Nanobody substitutions against a SpoVT/AbrB family transcription regulator

Target, a SpoVT/AbrB family transcription regulator: MEESNMAEEVLLRFHAKISSGGRITLPETSRKYLKLKNGDFVKIRVKKVKFDESKLTIRRISEAVVYGKVASRGQITIPKHIMQALGLREGDIVEVDLLEFSYAPS

Starting nanobody, numbered sequentially along the chain: QVQLVESGGGLVQAGGSLRLSCAASGSIFFIIAMGWYRQAPGKERELVAAIISNLKTYYADSVKGRFTISRDNAKNTVYLQMNSLKPEDTAVYYCNFAVYLRGNRRGEDDRYWGKGTPVTVSS

In silico complex, binder last:
Amino acid sequence: MEESNMAEEVLLRFHAKISSGGRITLPETSRKYLKLKNGDFVKIRVKKVKFDESKLTIRRISEAVVYGKVASRGQITIPKHIMQALGLREGDIVEVDLLEFSYAPS
Amino acid sequence: QVQLVESGGGLVQAGGSLRLSCAASGSIFFIIAMGWYRQAPGKERELVAAIISNLKTYYADSVKGRFTISRDNAKNTVYLQMNSLKPEDTAVYYCNFAVYLRGNRRGEDDRYWGKGTPVTVSS
């Protein structure tokens, strides 16, 4: 049974600038807190946002869920089809919710 | 709720420096933006400097090159280093935080203001 308004627990929320290859970096402090390392898996919600500097406000434009693998230095790749669907490109800032994670088998 | 505590204002001679601090306390889940506004007598409150998403900084043209905004994420604190102060910088300086509160699932951000800290720059 799926509810459209079911609340999901957000474990972490951060903002990131998209680098080449659609990569975003999970902050080091967050990785240390959750003991996340290279090879672990994450479920994130990536949100396209717009800042209004004059009012210091943020508007959420669109979002998508991404299942990813944590790479070296905490990088997570946003797939090209998600980048295209949200109209995201290198240099854009996104709001990221960490929804779930799991440690890779050793 | 969130409380903002400003400090560092005062009287200083033109050409001098001051460092303002603003610390936030309360049930903050995430800080979206932190900034400094100022209001001189008879003028509207204006945005002076801001940090947005810990990734972008904004400065009003009148303070570029003289003021530096910075933050200490561990302390939820924003600073404004004000150098080469001019009499035109005389104002009450207010910090402002835009935050998501703990327990706010997908609601709007909340904004909080400090009470203000007066800065007077004499010639």
């Amino acid at each position: 049974m799926e509810e459209s308004n079911m609340a999901e627990e957000v474990l972490l929320r951060f903002h990131a600038k998209i680098s080449s290859g659609g990569r975003i970096t999970l902050p080091e402090t967050s990785r240390k807190y959750l003991k996340l390392k290279n090879g672990d898996f994450v479920k994130i919600r990536v949100k396209k946002v717009k800042f209004d500097e004059s009012k210091l406000t943020i508007r959420r434009i669109s979002e998508a869920v991404v299942y990813g693998k944590v790479a070296s230095r905490g990088q997570i790749t946003i797939p090209k089809h998600i980048m295209q669907a949200l109209g995201l490109r290198e240099g854009d800032i996104v709001e990221v919710d960490l929804l779930e994670f799991s440690y890779a088998p050793s | 709720q969130v409380q903002l505590v400003e400090s560092g204002g005062g009287l200083v001679q033109a050409g001098g420096s001051l460092r303002l601090s603003c610390a936030a306390s309360g049930s903050i889940f995430f800080i979206i933006a932190m900034g400094w506004y100022r209001q001189a007598p008879g003028k509207e409150r204006e945005l002076v400097a801001a940090i947005i998403s810990n990734l972008k900084t904004y400065y009003a043209d009148s303070v570029k090159g003289r003021f530096t905004i910075s933050r200490d994420n561990a302390k939820n604190t924003v600073y404004l280093q004000m150098n080469s102060l001019k009499p035109e910088d005389t104002a009450v300086y207010y910090c402002n935080f835009a935050v998501y509160l703990r327990g706010n699932r997908r609601g709007e951000d909340d904004r909080y203001w400090g009470k203000g800290t007066p800065v007077t720059v004499s010639s």

All structures and binding outcomes here were computed from models of the two proteins together, not measured.

Round 1 put tyrosine in place of the binder's Phe30, in CDR1, and predicted affinity stayed about level. Neither version settled into a reliable position on the target, so the added hydroxyl could not be assigned a partner. The starting design remained the reference, the best design so far.

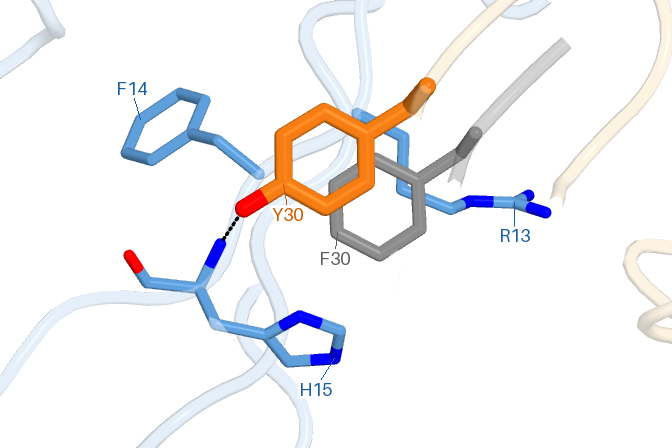
Tyrosine in place of Phe30 with target Arg13, Phe14 and His15, showing the old side chain in gray, the new one in orange and the target's residues in blue. Throughout, dashed lines are the polar contacts of just the one model drawn; a bond that most other predictions lack is treated as absent in the text.

Round 2 tried tryptophan in place of Ile32 and tyrosine in place of Ala33, with little change in the modelled interaction. The extra aromatic bulk in CDR1 left the binder's placement uncertain, and neither substitution was kept.

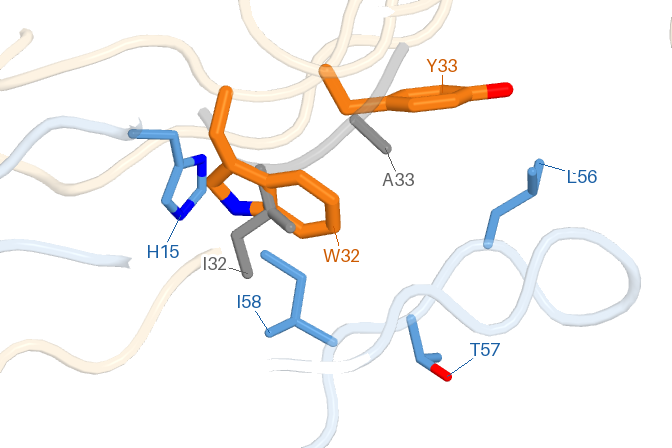
Tryptophan in place of Ile32 and tyrosine in place of Ala33, with target His15, Leu56, Thr57 and Ile58.

In round 3, asparagine in place of Ile32 was expected neither to help nor to hurt. Exchanging a hydrophobic side chain for a polar amide still gave no dependable complex, and the reference stood.

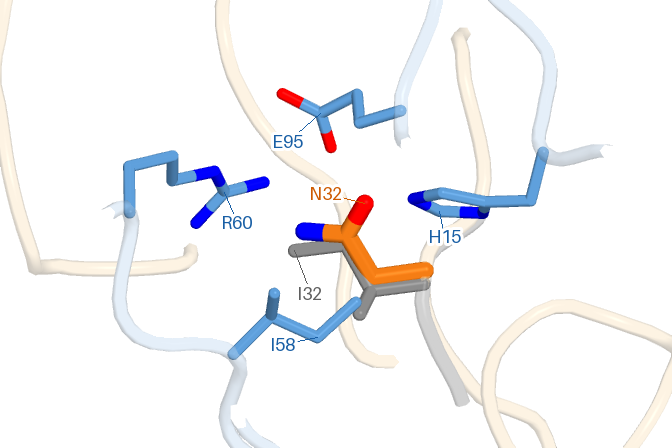
Asparagine in place of Ile32, with target His15, Ile58, Arg60 and Glu95.

Round 4 put isoleucine in place of Arg111, in CDR3, and the design was predicted to bind worse. A positive charge and hydrogen-bond donor was gone, but with both complexes poorly defined, no contact could explain the decline. Arginine stayed.

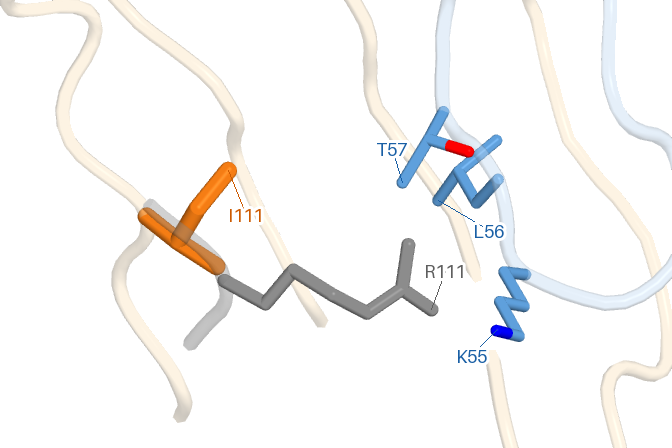
Isoleucine in place of Arg111, with target Lys55, Leu56 and Thr57.

With valine in place of Asn96 in round 5, the modelled interaction got stronger. The binder now took up a defined position, with Val96, at the base of CDR3, against the target's Leu56. Valine suits a leucine neighbour better than a polar amide does, and its preference for strands may also have steadied the foot of the loop. This design became the reference.

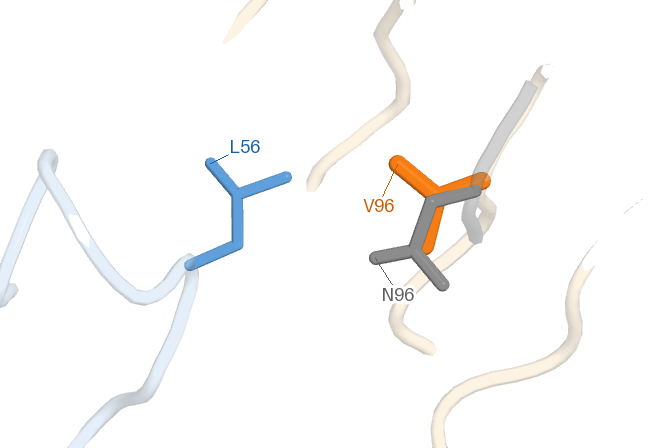
Valine in place of Asn96, with target Leu56.

Round 6 tested glutamate in place of Tyr100, in CDR3, and predicted affinity was essentially unchanged. The tyrosine had rested on the target's Arg13 and Glu95 and hydrogen-bonded to Arg60 and Glu95. Glutamate formed salt bridges with Arg13 and Arg60 but sat close to the like charge of Glu95, so gains and losses may have cancelled. Elsewhere, binder Ala33 reached target Leu56, while the backbone of binder Gly107 lost its hydrogen bond to Arg60. Tyrosine was retained.

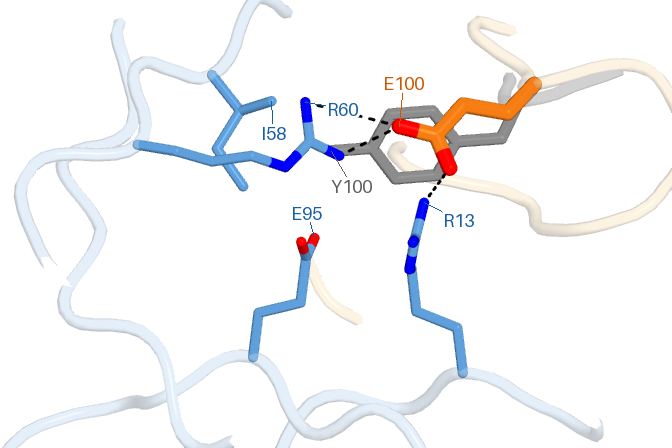
Glutamate in place of Tyr100, with target Arg13, Ile58, Arg60 and Glu95.

Round 7 returned to asparagine in place of Ile32, and this time predicted affinity was lower. Isoleucine had touched the target's Phe51 and Ile58, whereas asparagine kept only Ile58. Binder Ala33 shifted from Phe51 to Leu56, and binder Tyr100 lost its hold on Glu95. An amide was probably a poor match for this hydrophobic patch, a cost that could show once the complex was defined. The substitution was dropped.

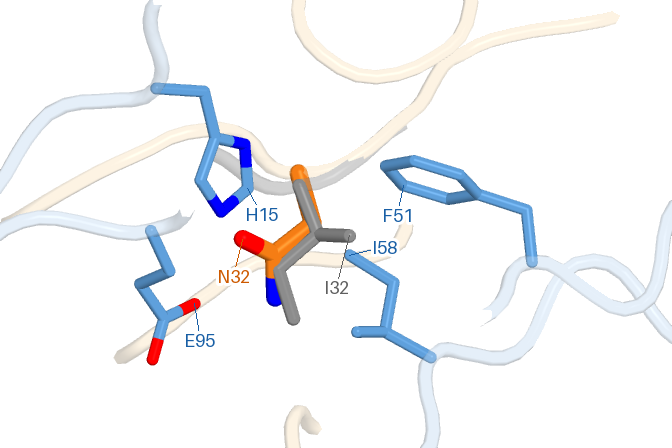
Asparagine in place of Ile32, with target His15, Phe51, Ile58 and Glu95.

Round 8 combined leucine in place of Ala98 with threonine in place of Arg105, both in CDR3, and the pair was predicted to bind better. Alanine had only grazed the target's Leu56, while the longer leucine lay against Thr57. Position 105 stayed in light contact, arginine with target Ala7, Glu9 and Arg13, and threonine with Val10 and Arg13. Binder Ala33 also gained contact with Leu56 as Tyr37 lost it. Fuller packing at 98 or removal of a positive charge near Arg13 could have contributed, but the effects were not separated. Both substitutions entered the reference.

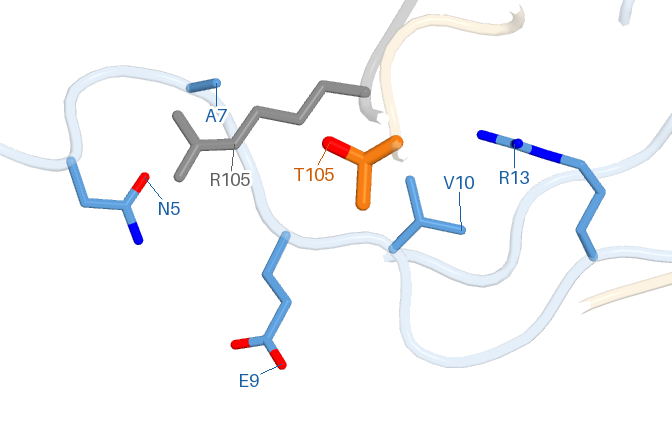
Threonine in place of Arg105, with target Asn5, Ala7, Glu9, Val10 and Arg13.

In round 9, aspartate in place of Glu108 and lysine in place of Arg111 left the modelled interaction much as it was. Neither acid at 108 held a steady contact with the target. Arg111 had hydrogen-bonded to the backbone of target Lys55 and Leu56. Lysine preserved the charge and the packing against Leu56 but bonded only to Lys55. The pair was not adopted.

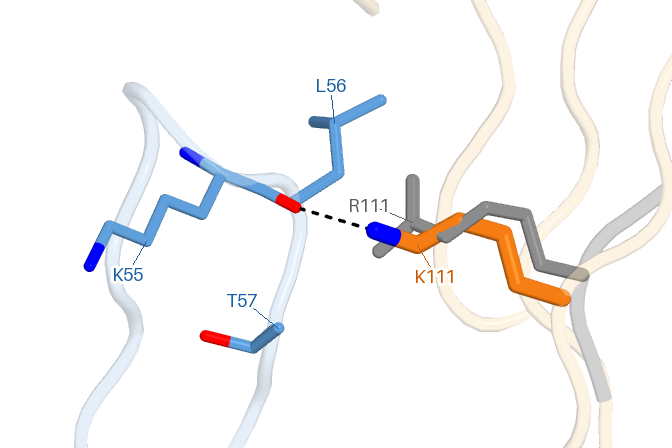
Lysine in place of Arg111, with target Lys55, Leu56 and Thr57.

Round 10 introduced alanine in place of Ser53, in CDR2, and lysine in place of Asn104, in CDR3, which together were expected to hurt. Serine had hydrogen-bonded to the target's His15 and touched His15 and Ile93. Alanine, lacking the hydroxyl, only packed against His15 and Phe51. Lysine gave up the asparagine's faint contact with target Arg13, and binder Arg106 came near the like charge of target Arg45. The missing bond or the repulsion may have been responsible, and neither substitution was kept.

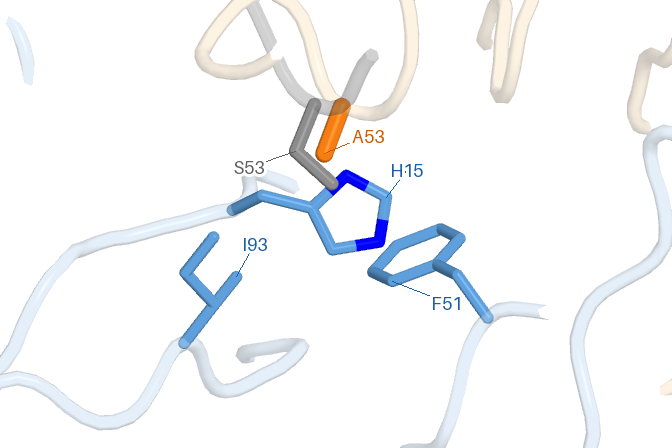
Alanine in place of Ser53, with target His15, Phe51 and Ile93.

Round 11 revisited tyrosine in place of Phe30, and predicted affinity was higher. The ring still lay along the target's Arg13, Phe14 and His15, and the tyrosine added hydrogen bonds to the backbone and side chain of His15. Binder Tyr58 also gained contact with target Glu53. Unlike in round 1, the ring already had a defined seat, which probably let the hydroxyl find its partners. Tyr30 joined the reference.

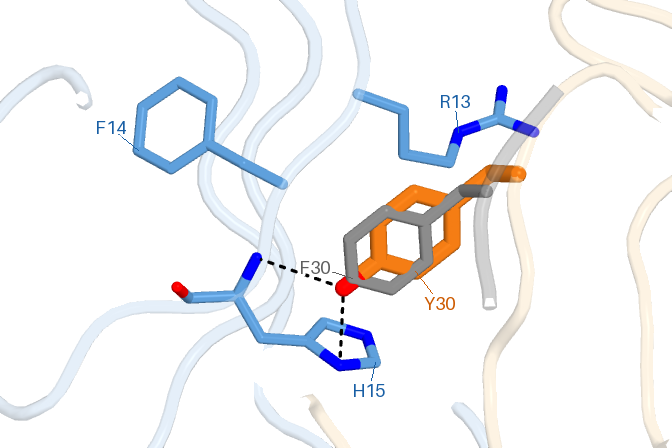
Tyrosine in place of Phe30, with target Arg13, Phe14 and His15.

When round 12 put glutamate in place of Tyr100 on this reference, the modelled interaction got much weaker. Salt bridges to the target's Arg13 and Arg60 again replaced the ring's packing and its hydrogen bonds to Arg60 and Glu95. A tighter complex may have depended more on the ring, though the contacts did not explain the contrast with round 6. Tyr100 stayed.

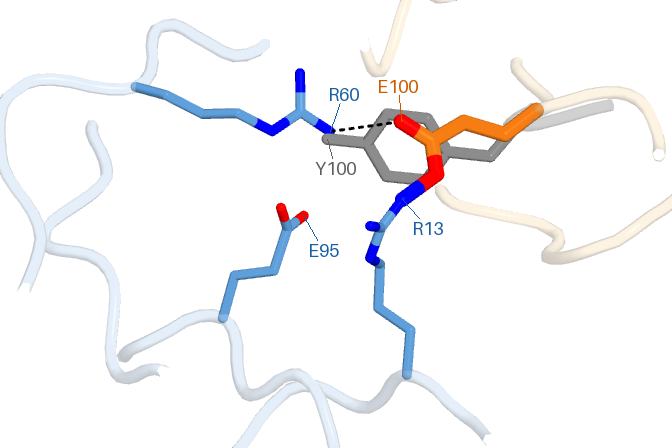
Glutamate in place of Tyr100, with target Arg13, Arg60 and Glu95.

Round 13 paired glutamate in place of Tyr100 with lysine in place of Arg111, and the design was predicted to bind far worse. Glutamate touched the target's Arg13 and formed salt bridges with it and Arg60, but lay near the negative Glu95. Lysine lost the bond to the backbone of target Leu56. Since glutamate alone had caused a large drop, the lysine's share was unclear. Both were discarded.

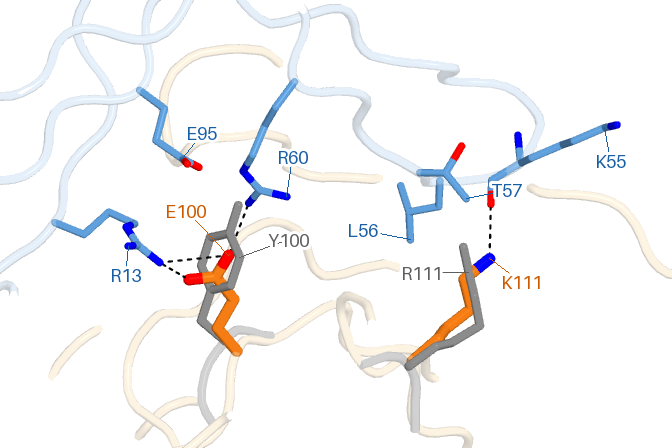
Glutamate in place of Tyr100 and lysine in place of Arg111, with target Arg13, Lys55, Leu56, Thr57, Arg60 and Glu95.

In round 14, asparagine in place of Ile32 and valine in place of Ile51 gave a much lower predicted affinity. Position 32 still touched the target's Ile58, and position 51, in CDR2, had no lasting target contact in either form. However, binder Phe29 came away from Arg13 and Tyr100 from Glu95. Despite new contacts elsewhere, the pair seemed to have unsettled neighbouring residues, and the reference was unchanged.

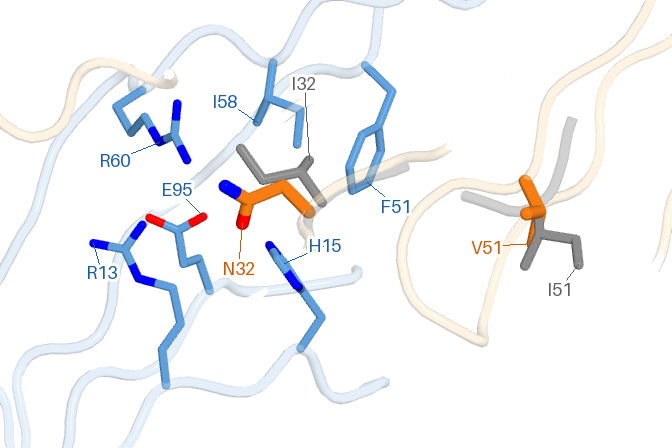
Asparagine in place of Ile32 and valine in place of Ile51, with target Arg13, His15, Phe51, Ile58, Arg60 and Glu95.

Round 15 used asparagine in place of Ile32 with glutamate in place of Tyr100, a combination expected to hurt badly. Asparagine stayed against the target's Ile58 and added a hydrogen bond to Arg60, while glutamate offered only a salt bridge with Arg13. These polar contacts apparently could not replace the tyrosine ring and the hydrophobic isoleucine. Neither substitution went forward.

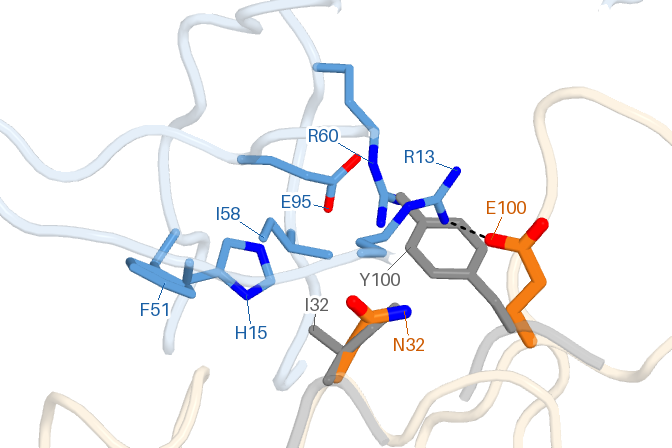
Glutamate in place of Tyr100 and asparagine in place of Ile32, with target Arg13, His15, Phe51, Ile58, Arg60 and Glu95.

For round 16, asparagine in place of Ile32 came with lysine in place of Tyr58, in CDR2, and the modelled interaction was far weaker. The new residues kept the old partners, target Ile58 and Glu53 respectively, but lysine formed no salt bridge with that glutamate. Binder Phe29 lost Arg13, Tyr30 lost its bond to the His15 backbone, and Leu47 lost Leu56. This loosening may explain the drop, though it could not be assigned to either substitution. The reference stood.

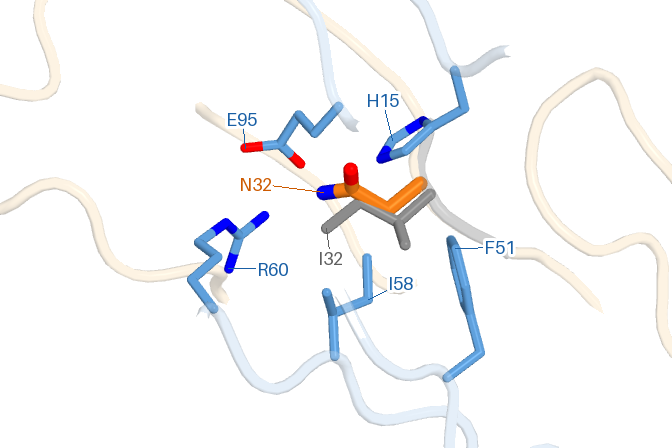
Asparagine in place of Ile32, with target His15, Phe51, Ile58, Arg60 and Glu95.

Round 17 tested lysine in place of Arg111 alone, and predicted affinity fell. Lysine again bonded to the backbone of target Lys55 but not Leu56. Binder Leu47 lost contact with Leu56, while Val96 gained it. Arginine's broad guanidinium group probably spans neighbouring backbone carbonyls better than a single amine can, although the same loss had carried no evident cost alongside Asp108 in round 9. Arginine was kept.

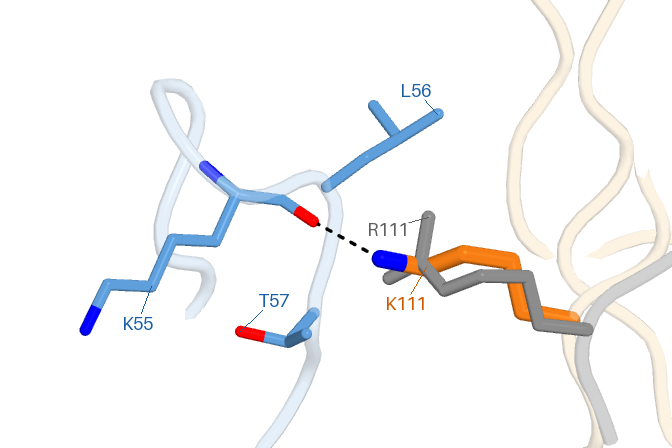
Lysine in place of Arg111, with target Lys55, Leu56 and Thr57.

Round 18 put asparagine in place of Ile32 on its own, and the design was predicted to bind worse. The side chain left the target's Ile58 and hydrogen-bonded to Arg13. Binder Ile52 picked up Ile58, but Phe29 lost Arg13, Ser53 its bond to His15, and Tyr100 its bond to Glu95. As in round 7, isoleucine appeared to support the surrounding contacts as well as make its own, and it was retained.

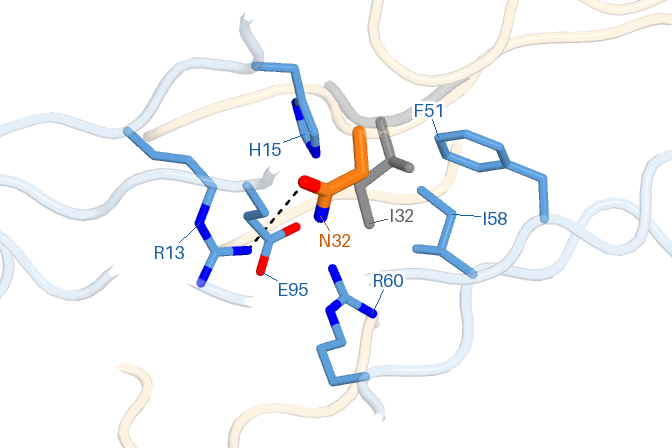
Asparagine in place of Ile32, with target Arg13, His15, Phe51, Ile58, Arg60 and Glu95.

The best design overall was the round 11 reference, carrying Tyr30, Val96, Leu98 and Thr105. It was predicted to bind far better than the starting nanobody, with moderate confidence in the modelled interface.

Final sequence: QVQLVESGGGLVQAGGSLRLSCAASGSIFYIIAMGWYRQAPGKERELVAAIISNLKTYYADSVKGRFTISRDNAKNTVYLQMNSLKPEDTAVYYCVFLVYLRGNTRGEDDRYWGKGTPVTVSS

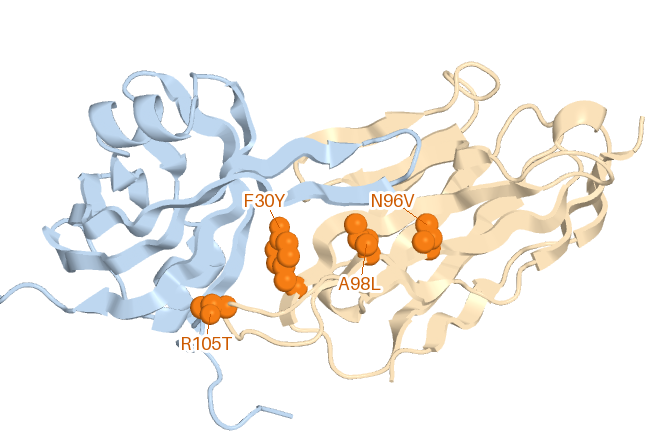
The whole final complex, with the target in pale blue, the binder in pale orange and the side chains that differ from the start as orange spheres.

For this target, the predictions favored aromatic side chains that can also hydrogen-bond: binder Tyr30 along the strand from Arg13 to His15, and binder Tyr100 among Arg13, Arg60 and Glu95. In the final model, binder Phe29 covered the same strand from Val10 to Arg13, and the small hydroxyl-bearing Ser53 bonded to His15.

The target's Phe51, Leu56 and Ile58 were matched by nonpolar binder residues, namely Ile32, Ala33, Leu47 and Ile52. Valine at binder position 96 was favored, as was the pairing of Leu98 with Thr105, although Val96 and Leu98 showed no steady target contact in the final model and may act partly by shaping CDR3. Arginine was preferred at 111, where it bonded to the backbone of target Lys55 and Leu56. Binder residues 103 to 106 hydrogen-bonded along the target's N-terminal stretch, and salt bridges joined binder Lys56 to target Glu53 and binder Asp109 to target Arg60, though neither bridge was tested by substitution.

Once the interface had formed, the predictions argued against asparagine at 32, and in the most developed design against glutamate at 100 and lysine at 111. Matching a nearby charge or adding a hydrogen bond was not expected to help when it displaced well-fitted packing.